# Nanobody variants against a Prevotellaceae lipocalin-like protein

A phenylalanine on a helix was the landmark of this site, its aromatic ring sharing the surface with threonine-bearing strands and a polar, acidic loop. The target was a lipocalin-like domain-containing protein from Prevotellaceae, and the binder was a nanobody.

Target sequence: MKRWFLSILLTLACTCTWAQNTNEPFKGHLYNKEYKVYLHINFYQNNILIPGQELFGQVAGYFGADLDSRKWIFTNVTLKDNHTAALLVTNDYGSEDLEATLTAQPDGTFVFEQGKGSTIKFAIQRKWQKMPRRLVFVKQ

Starting nanobody: QLQLVESGGGLVQAGGSMRLSCAASGSVSTYLIGWHRQAPGKQRELVAAIFLQGTKYDDSVKGRFTISRDNTKNTVYLQMNSLKVEDTAVYYCARLSFRTGAAPYWGQGTQVTVSS

The predicted pose of the binder on its target:
């Protein structure tokens, strides 16, 4: 009886450790609860399709919001190292662009930082809401 | 505020070739750029579009027209081969919305006239 409990616990511990160990941090869905915004990314395959706009092909990812259907599209990604990506971003109207970075932190969070250009914004309740220059995202 | 200027039109014989240029005030690599045309008495229609690695063509020009981009010159091209009289139109390049396919602005365009 006691040996079976130990085997089960070791199996669960191995699966938990394995699930948190990844060499590809820039792949998946990242969320910010405060602003209800998200990133949908794969910087390794650049295979993300934008919902409703699949006609124009695959991109590295996009920045979206729960309360607005607009997308800010990641049109170019340069992986500086395993933890830092430089981005070119355009809105889904093609009218605004900016530089940005996404940094994978040691604590497992991701920092999105807007650089030169426009400010990412969404239309919430008929008002423009600008995103902060620096936002922290968590993987889901 | 990307500004686009069309050039390269003129008079050409049927069966001939012509290349249109769309010169941009800045980088074009991150935008959806399209060529439209408007023949006399007709609505403006999309001819070709380019975004990143992807291109799209109207069925009437497939195999004859090629859209391309030179990022070092900030220029989008429309190579038109095997031209027909029905290709006669004013040709416009524009930045297009992904959501609607609409352009916020239209330039003066460049006239292409195909004679028999």
């Amino acid at each position: 009886m006691k040996r079976w409990f130990l085997s089960i616990l070791l199996t669960l511990a191995c699966t938990c450790t394995w699930a948190q160990n990844t060499n590809e941090p820039f792949k998946g869905h990242l969320y910010n609860k405060e602003y209800k915004v998200y990133l949908h990314i794969n910087f390794y395959q650049n295979n993300i399709l934008i919902p409703g706009q699949e006609l124009f092909g695959q991109v590295a990812g996009y920045f979206g919001a729960d309360l607005d259907s607009r997308k800010w599209i990641f049109t170019n990604v340069t992986l500086k190292d395993n933890h830092t990506a430089a981005l070119l971003v355009t809105n889904d109207y093609g009218s605004e662009d900016l530089e940005a970075t996404l940094t994978a932190q040691p604590d497992g969070t991701f920092v999105f930082e807007q650089g030169k250009g426009s400010t990412i914004k969404f239309a919430i309740q008929r008002k423009w809401q600008k995103m902060p220059r620096r936002l922290v995202f968590v993987k889901q | 505020q990307l500004q686009l200027v069309e050039s390269g039109g003129g008079l050409v014989q049927a069966g001939g070739s012509m290349r249109l240029s769309c010169a941009a005030s800045g980088s074009v690599s991150t935008y959806l750029i399209g060529w439209h045309r408007q023949a006399p008495g007709k609505q403006r229609e999309l001819v070709a579009a380019i975004f990143l690695q992807g291109t799209k063509y109207d069925d009437s020009v497939k195999g004859r027209f090629t859209i391309s981009r030179d990022n070092t010159k900030n220029t989008v091209y429309l190579q038109m081969n095997s031209l027909k009289v029905e290709d006669t139109a004013v040709y416009y390049c524009a930045r297009l919305s992904f959501r609607t396919g609409a352009a916020p602005y239209w330039g003066q365009g460049t006239q292409v006239t195909v004679s028999s």

Every structure and outcome here reflects a computed view of the interface, not a laboratory measurement. Numbering is sequential along each chain and follows no antibody scheme.

Initially, binder Leu32, Phe51 and Phe98 gathered around that landmark, target Phe56, while binder Tyr31 and much of CDR3 met the target between Asp92 and Asp97. Each mutant was built from the current lead, the best design so far, and compared with it.

## 1. F98M

With F98M, the predicted affinity rose, and this mutant became the current lead. In CDR3, methionine kept the phenylalanine's contacts with target Ile73 and Asp92 and its backbone hydrogen bonds to target Gln53 and Asp92, but gave up Phe56. A flexible side chain may have fitted more comfortably, although the contacts alone did not explain the gain.

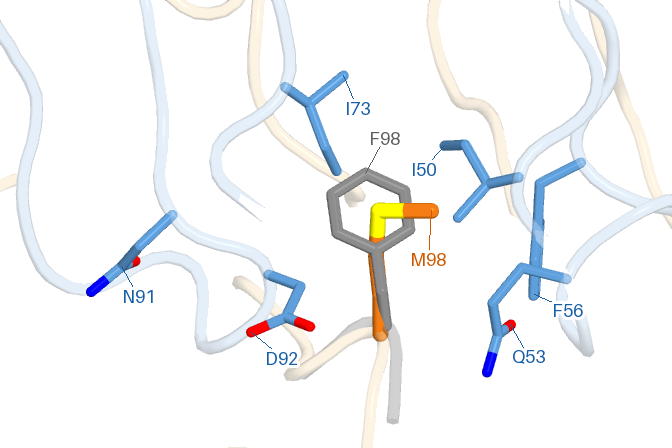
F98M, with the old side chain in gray, the new one in orange and target residues including Gln53, Phe56, Ile73 and Asp92 in blue. The close-ups each come from a single predicted structure, whose polar contacts are dashed; some don't hold up in repeat predictions, and the text doesn't count them.

## 2. G54T

Next came G54T, and modelled affinity improved greatly. The CDR2 glycine had only grazed target Phe56, whereas threonine rested against it and hydrogen-bonded to its backbone, plausibly putting both methyl and hydroxyl to use. Binder Thr30 also gained hydrogen bonds to target Thr90, though binder Met98 lost its bond to target Gln53. The mutation was carried forward.

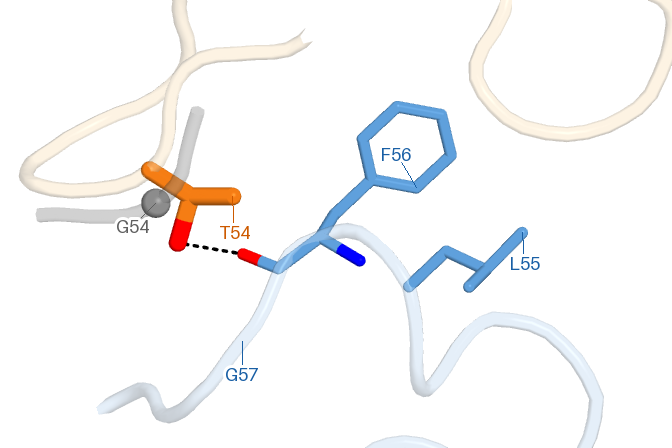
G54T beside target Leu55, Phe56 and Gly57.

## 3. I33M

Once I33M was made, the predicted interaction strengthened, and the mutation was kept. Neither side chain at this CDR1 position touched the target consistently, so the effect was probably indirect. Binder Phe51 now reached target Ile73, and binder Met98 recovered its backbone bond to target Gln53.

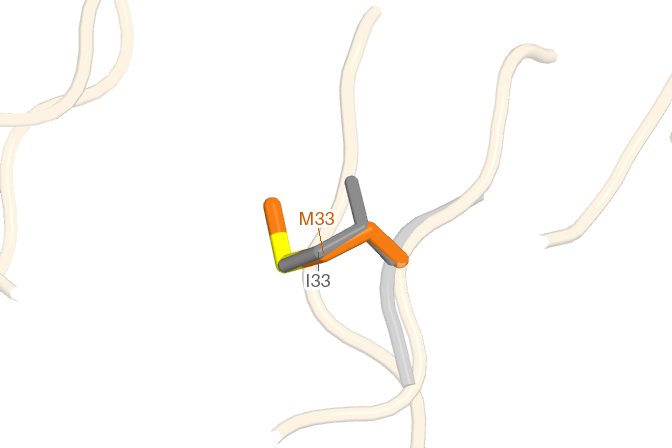
I33M, with no target residue near enough to draw.

## 4. F51L

For predicted binding, F51L was severely detrimental. The CDR2 ring had lain against the target's strand residues Ile73 and Thr75, and with leucine the complex could not be modelled reliably. That patch seemed to need more reach or flat surface than leucine offered.

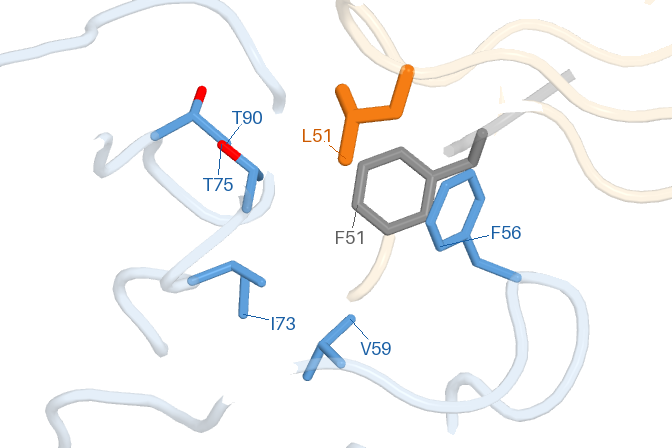
F51L near target Phe56, Val59, Ile73 and Thr75.

## 5. Y31H

With Y31H, the computed affinity fell. In CDR1, tyrosine had covered target Thr90, Gly94 and Asp97 and hydrogen-bonded to Asp97. Histidine bonded to Thr90 and Asp97 but stayed snug only against Gly94, while binder Thr30 lost its hold on target Leu88 and Thr90. Polar contacts apparently could not replace the larger ring's coverage.

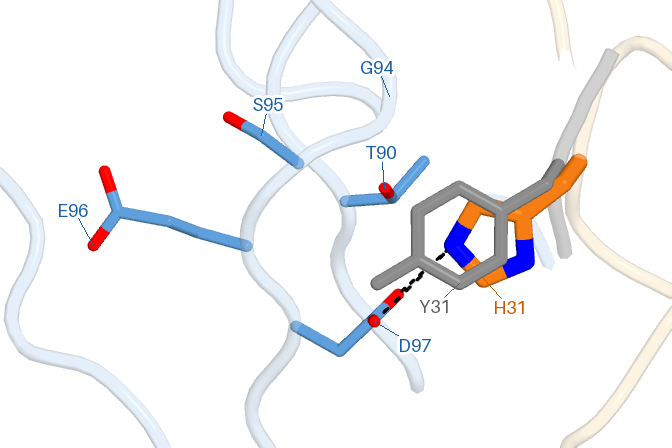
Y31H with target Thr90, Gly94 and Asp97.

## 6. L32Y

L32Y followed, and predicted affinity worsened. Either side chain at this CDR1 position leaned on target Phe56. Binder Phe51 and Arg95 gained contacts, but binder Thr30 and Tyr31 both let go of target Thr90, suggesting that the extra bulk displaced CDR1.

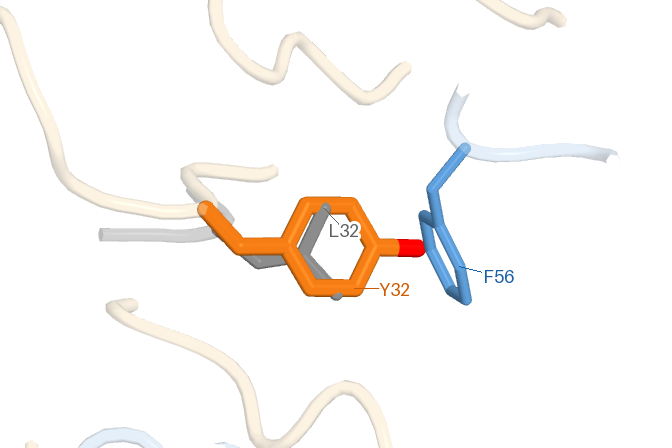
L32Y beside target Phe56.

## 7. T30N

Once T30N was made, the modelled interaction was about as strong as in the current lead, which stayed unchanged. Asparagine preserved this CDR1 position's hydrogen bonds to target Thr90 and its contact with Thr75, losing the one with Leu88. One small polar residue seemed able to stand in for another.

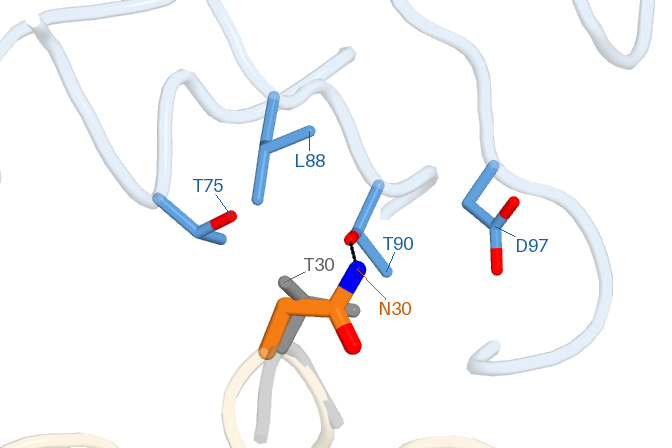
T30N with target Thr75, Leu88, Thr90 and Asp97.

## 8. Y31L

As far as predicted binding went, Y31L was highly detrimental. Leucine had neither the ring that had spanned target Thr90, Gly94 and Asp97 nor a hydroxyl for Asp97. No dependable arrangement of the complex emerged, so its own contacts could not be assessed.

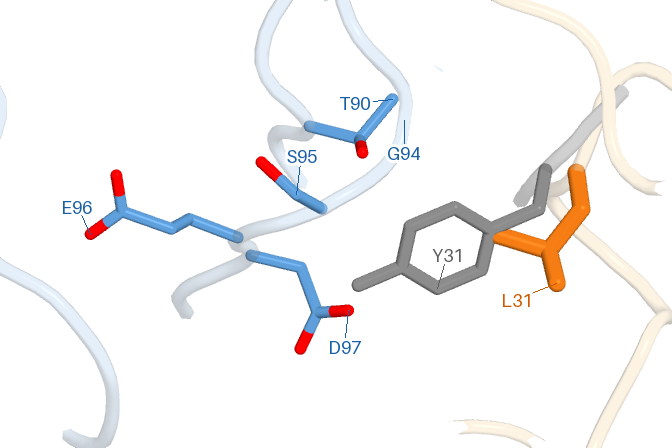
Y31L near target Thr90, Gly94 and Asp97.

## 9. Y31N

With Y31N, the expected affinity fell sharply. Asparagine only brushed target Thr90 and Asp97, and binder Thr30 lost its bonds to Thr90. A new salt bridge from binder Arg95 to target Asp97 did not compensate. The amide was probably too short to fill the tyrosine's place.

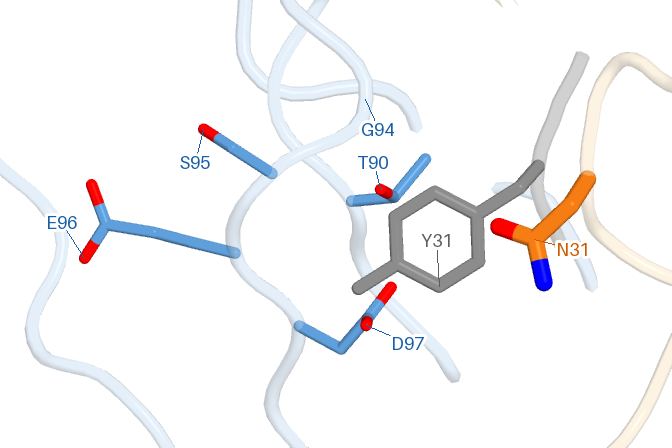
Y31N alongside target Thr90, Gly94 and Asp97.

## 10. R99H

Then came R99H, with predicted affinity roughly maintained. In CDR3, arginine had formed a salt bridge with target Asp92 and hydrogen bonds to Ser69 and Tyr93. Histidine hydrogen-bonded to each of these and retained the backbone pairing with Asp92, so a full positive charge appeared dispensable. The current lead kept arginine.

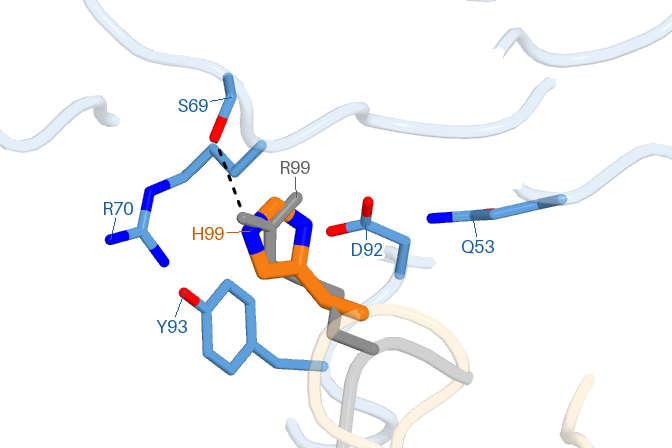
R99H among target Ser69, Arg70, Asp92 and Tyr93.

## 11. T54I

Once T54I was made, the predicted interaction was badly undermined, and the nanobody could no longer be placed with confidence. Isoleucine branches like threonine but is larger and lacks a hydroxyl. Losing the hydrogen bond to the backbone of target Phe56 was therefore a likely cause.

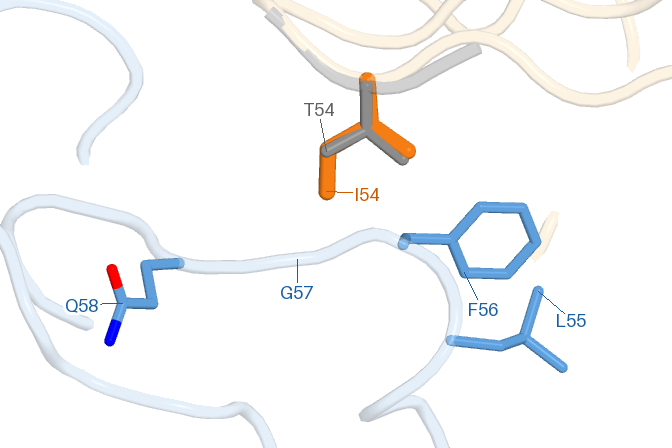
T54I laid onto the earlier design's pose, beside target Leu55, Phe56, Gly57 and Gln58.

## 12. Y31I

In terms of modelled binding, Y31I was detrimental. Isoleucine replaced the tyrosine's broad contact with a glancing touch on target Asp97, and binder Thr30 again lost target Leu88 and Thr90. This fitted a preference for a large, hydrogen-bonding ring, though the contacts did not explain why isoleucine cost less than leucine or asparagine.

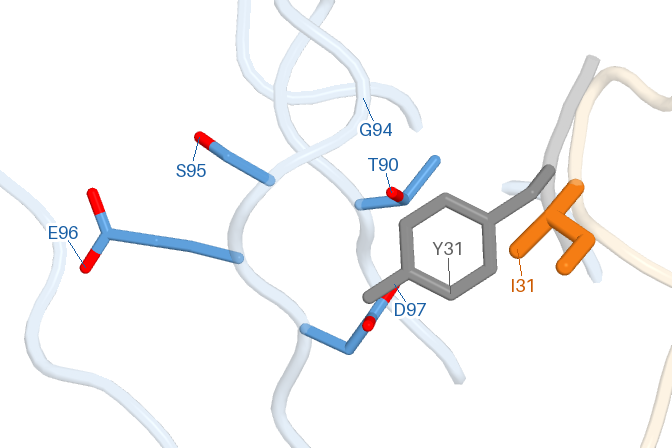
Y31I with target Thr90, Gly94 and Asp97.

## 13. L52W and L96F

With L52W and L96F together, predicted affinity dropped steeply. In CDR2, tryptophan extended the leucine's contact with target Thr75 to Asn46, Val59 and Ala60. In CDR3, leucine had skimmed target Tyr93 and Gly94, whereas phenylalanine met Leu55. Binder Thr30 meanwhile lost target Thr75 and Thr90. Added bulk may have shifted the nanobody, but neither mutation could be blamed individually.

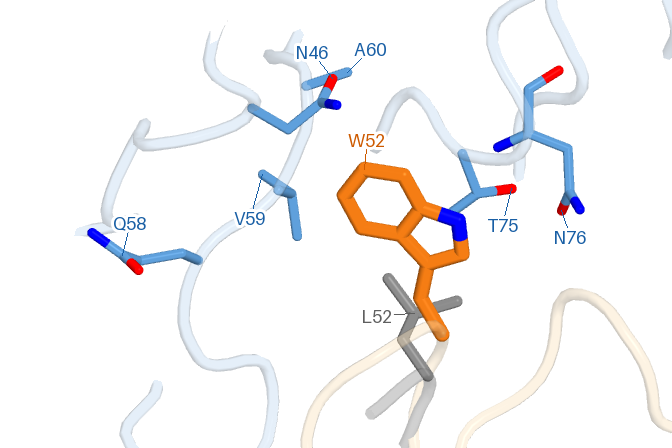
L52W among target Asn46, Val59, Ala60 and Thr75.

## 14. T30N and P104L

T30N and P104L came as a pair, and computed affinity improved, making this mutant the current lead. Binder Asn30 kept the threonine's contacts and added a hydrogen bond to target Asp97. In CDR3, proline had made no lasting contact, whereas leucine settled against target Tyr93, Gly94 and Ser95. Binder Ser97 gained a bond to the backbone of target Tyr93, although binder Arg99 lost its own bond to that residue and sat near the like-charged target Arg70. Since T30N alone had been neutral, P104L probably supplied the gain, by itself or in cooperation with it.

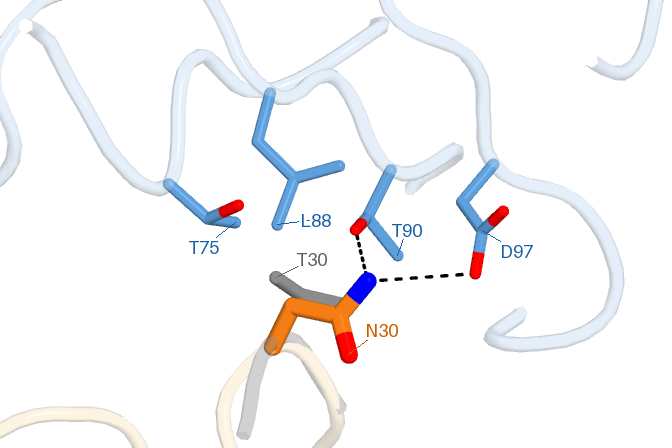
T30N beside target Thr75, Leu88, Thr90 and Asp97.

## 15. N30K

Once N30K was made, the predicted interaction weakened. Lysine formed a salt bridge with target Asp97 and kept the backbone bond to Thr90, but lost the asparagine's side-chain bond to Thr90 and its contacts with Thr75 and Leu88. A close fit against the target's strands seemed worth more than a charge pair.

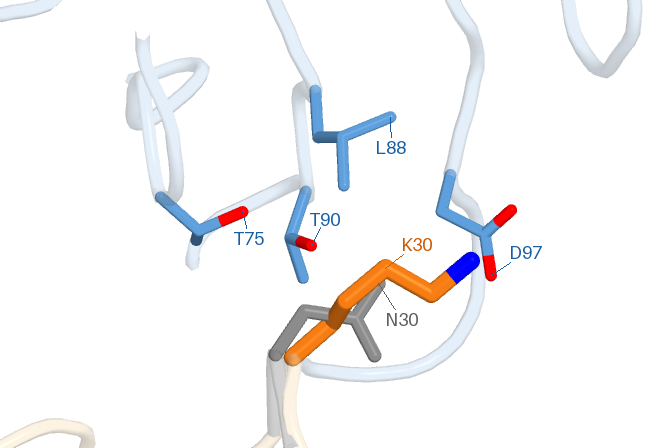
N30K with target Thr75, Leu88, Thr90 and Asp97.

## 16. T54W

As far as expected binding went, T54W was detrimental. Tryptophan left target Phe56 for Gly57 and Gln58, hydrogen-bonding to the backbone of Gln58, while binder Phe51 lost target Ile73. The ring was probably too large for the threonine's niche, though its substitute bond may explain why the penalty was milder than with isoleucine.

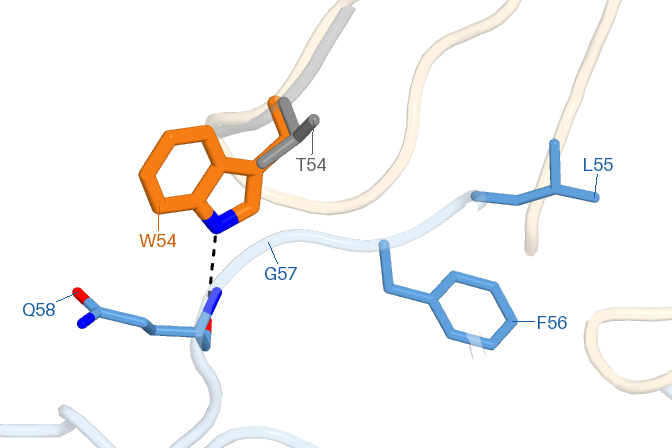
T54W near target Phe56, Gly57 and Gln58.

## 17. L52Y and R99N

With L52Y and R99N, the modelled affinity fell a long way. Binder Tyr52 kept target Thr75 and added Gln58 and Val59. Binder Asn99 still hydrogen-bonded to target Asp92 but lost the salt bridge and the bond to Ser69, and binder Asn30 lost its bonds to target Thr90. This echoed the earlier mutant with an aromatic at position 52, but the mutations' effects could not be separated.

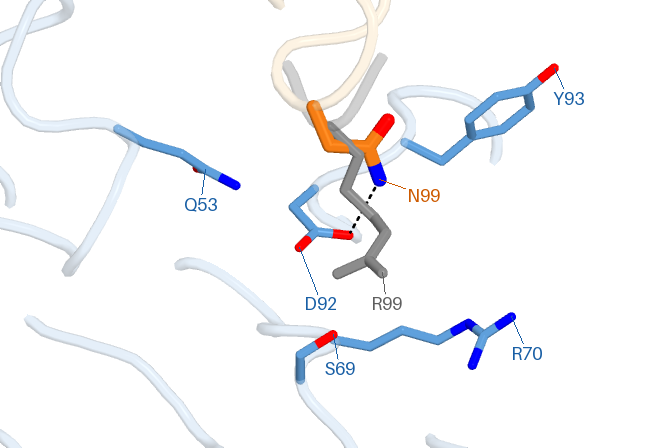
R99N among target Ser69, Arg70, Asp92 and Tyr93.

## 18. N30Y

For N30Y, predicted affinity worsened. Tyrosine lay against target Thr75, Asn76 and Leu88 but made none of the asparagine's hydrogen bonds to Thr90 and Asp97. Like lysine, it seemed too long for this position.

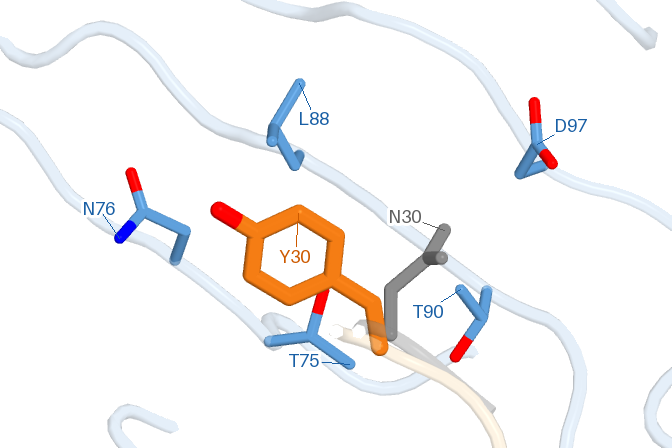
N30Y with target Thr75, Asn76, Leu88, Thr90 and Asp97.

## The best design and what the target favored

Mutant 14 ranked highest, carrying T30N, I33M, G54T, F98M and P104L. Its predicted binding was far better than that of the starting nanobody, and its interface was modelled with confidence.

Final nanobody: QLQLVESGGGLVQAGGSMRLSCAASGSVSNYLMGWHRQAPGKQRELVAAIFLQTTKYDDSVKGRFTISRDNTKNTVYLQMNSLKVEDTAVYYCARLSMRTGAALYWGQGTQVTVSS

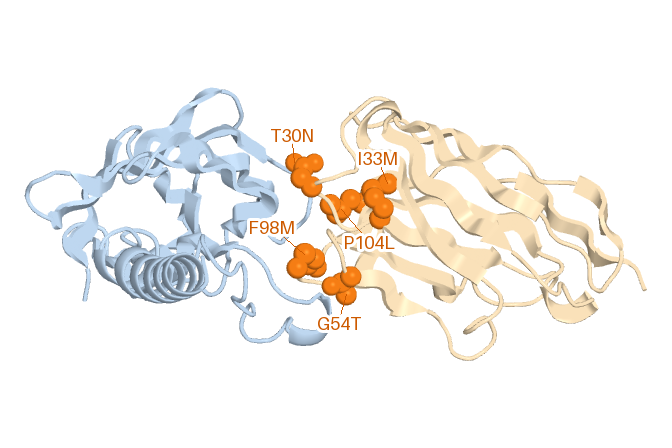
The whole final complex, with the target in pale blue, the binder in pale orange and side chains that differ from the start as orange spheres.

In the binder's CDR1, the predictions favored a small polar residue at 30, hydrogen-bonded to target Thr90, and tyrosine at 31, reaching target Asp97. They preferred leucine at 32, against target Phe56, and methionine in an apparently supporting role at 33. In CDR2, they favored phenylalanine at 51, over target Ile73 and Thr75, and a compact hydrogen-bond donor, threonine, at 54 for the backbone of target Phe56. In CDR3, they favored methionine at 98, arginine or histidine at 99 for target Ser69 and Asp92, and probably leucine at 104, along the loop bearing target Tyr93.

The predictions disfavored replacing the binder's rings at 31 and 51 with smaller side chains, or adding much bulk at 30, 32 or 54. Aromatics at 52 were suspect, though tested only alongside other mutations. Many poorer mutants gained contacts elsewhere while losing the hydrogen bonds between binder position 30 and target Thr90, a trade the predictions never rewarded.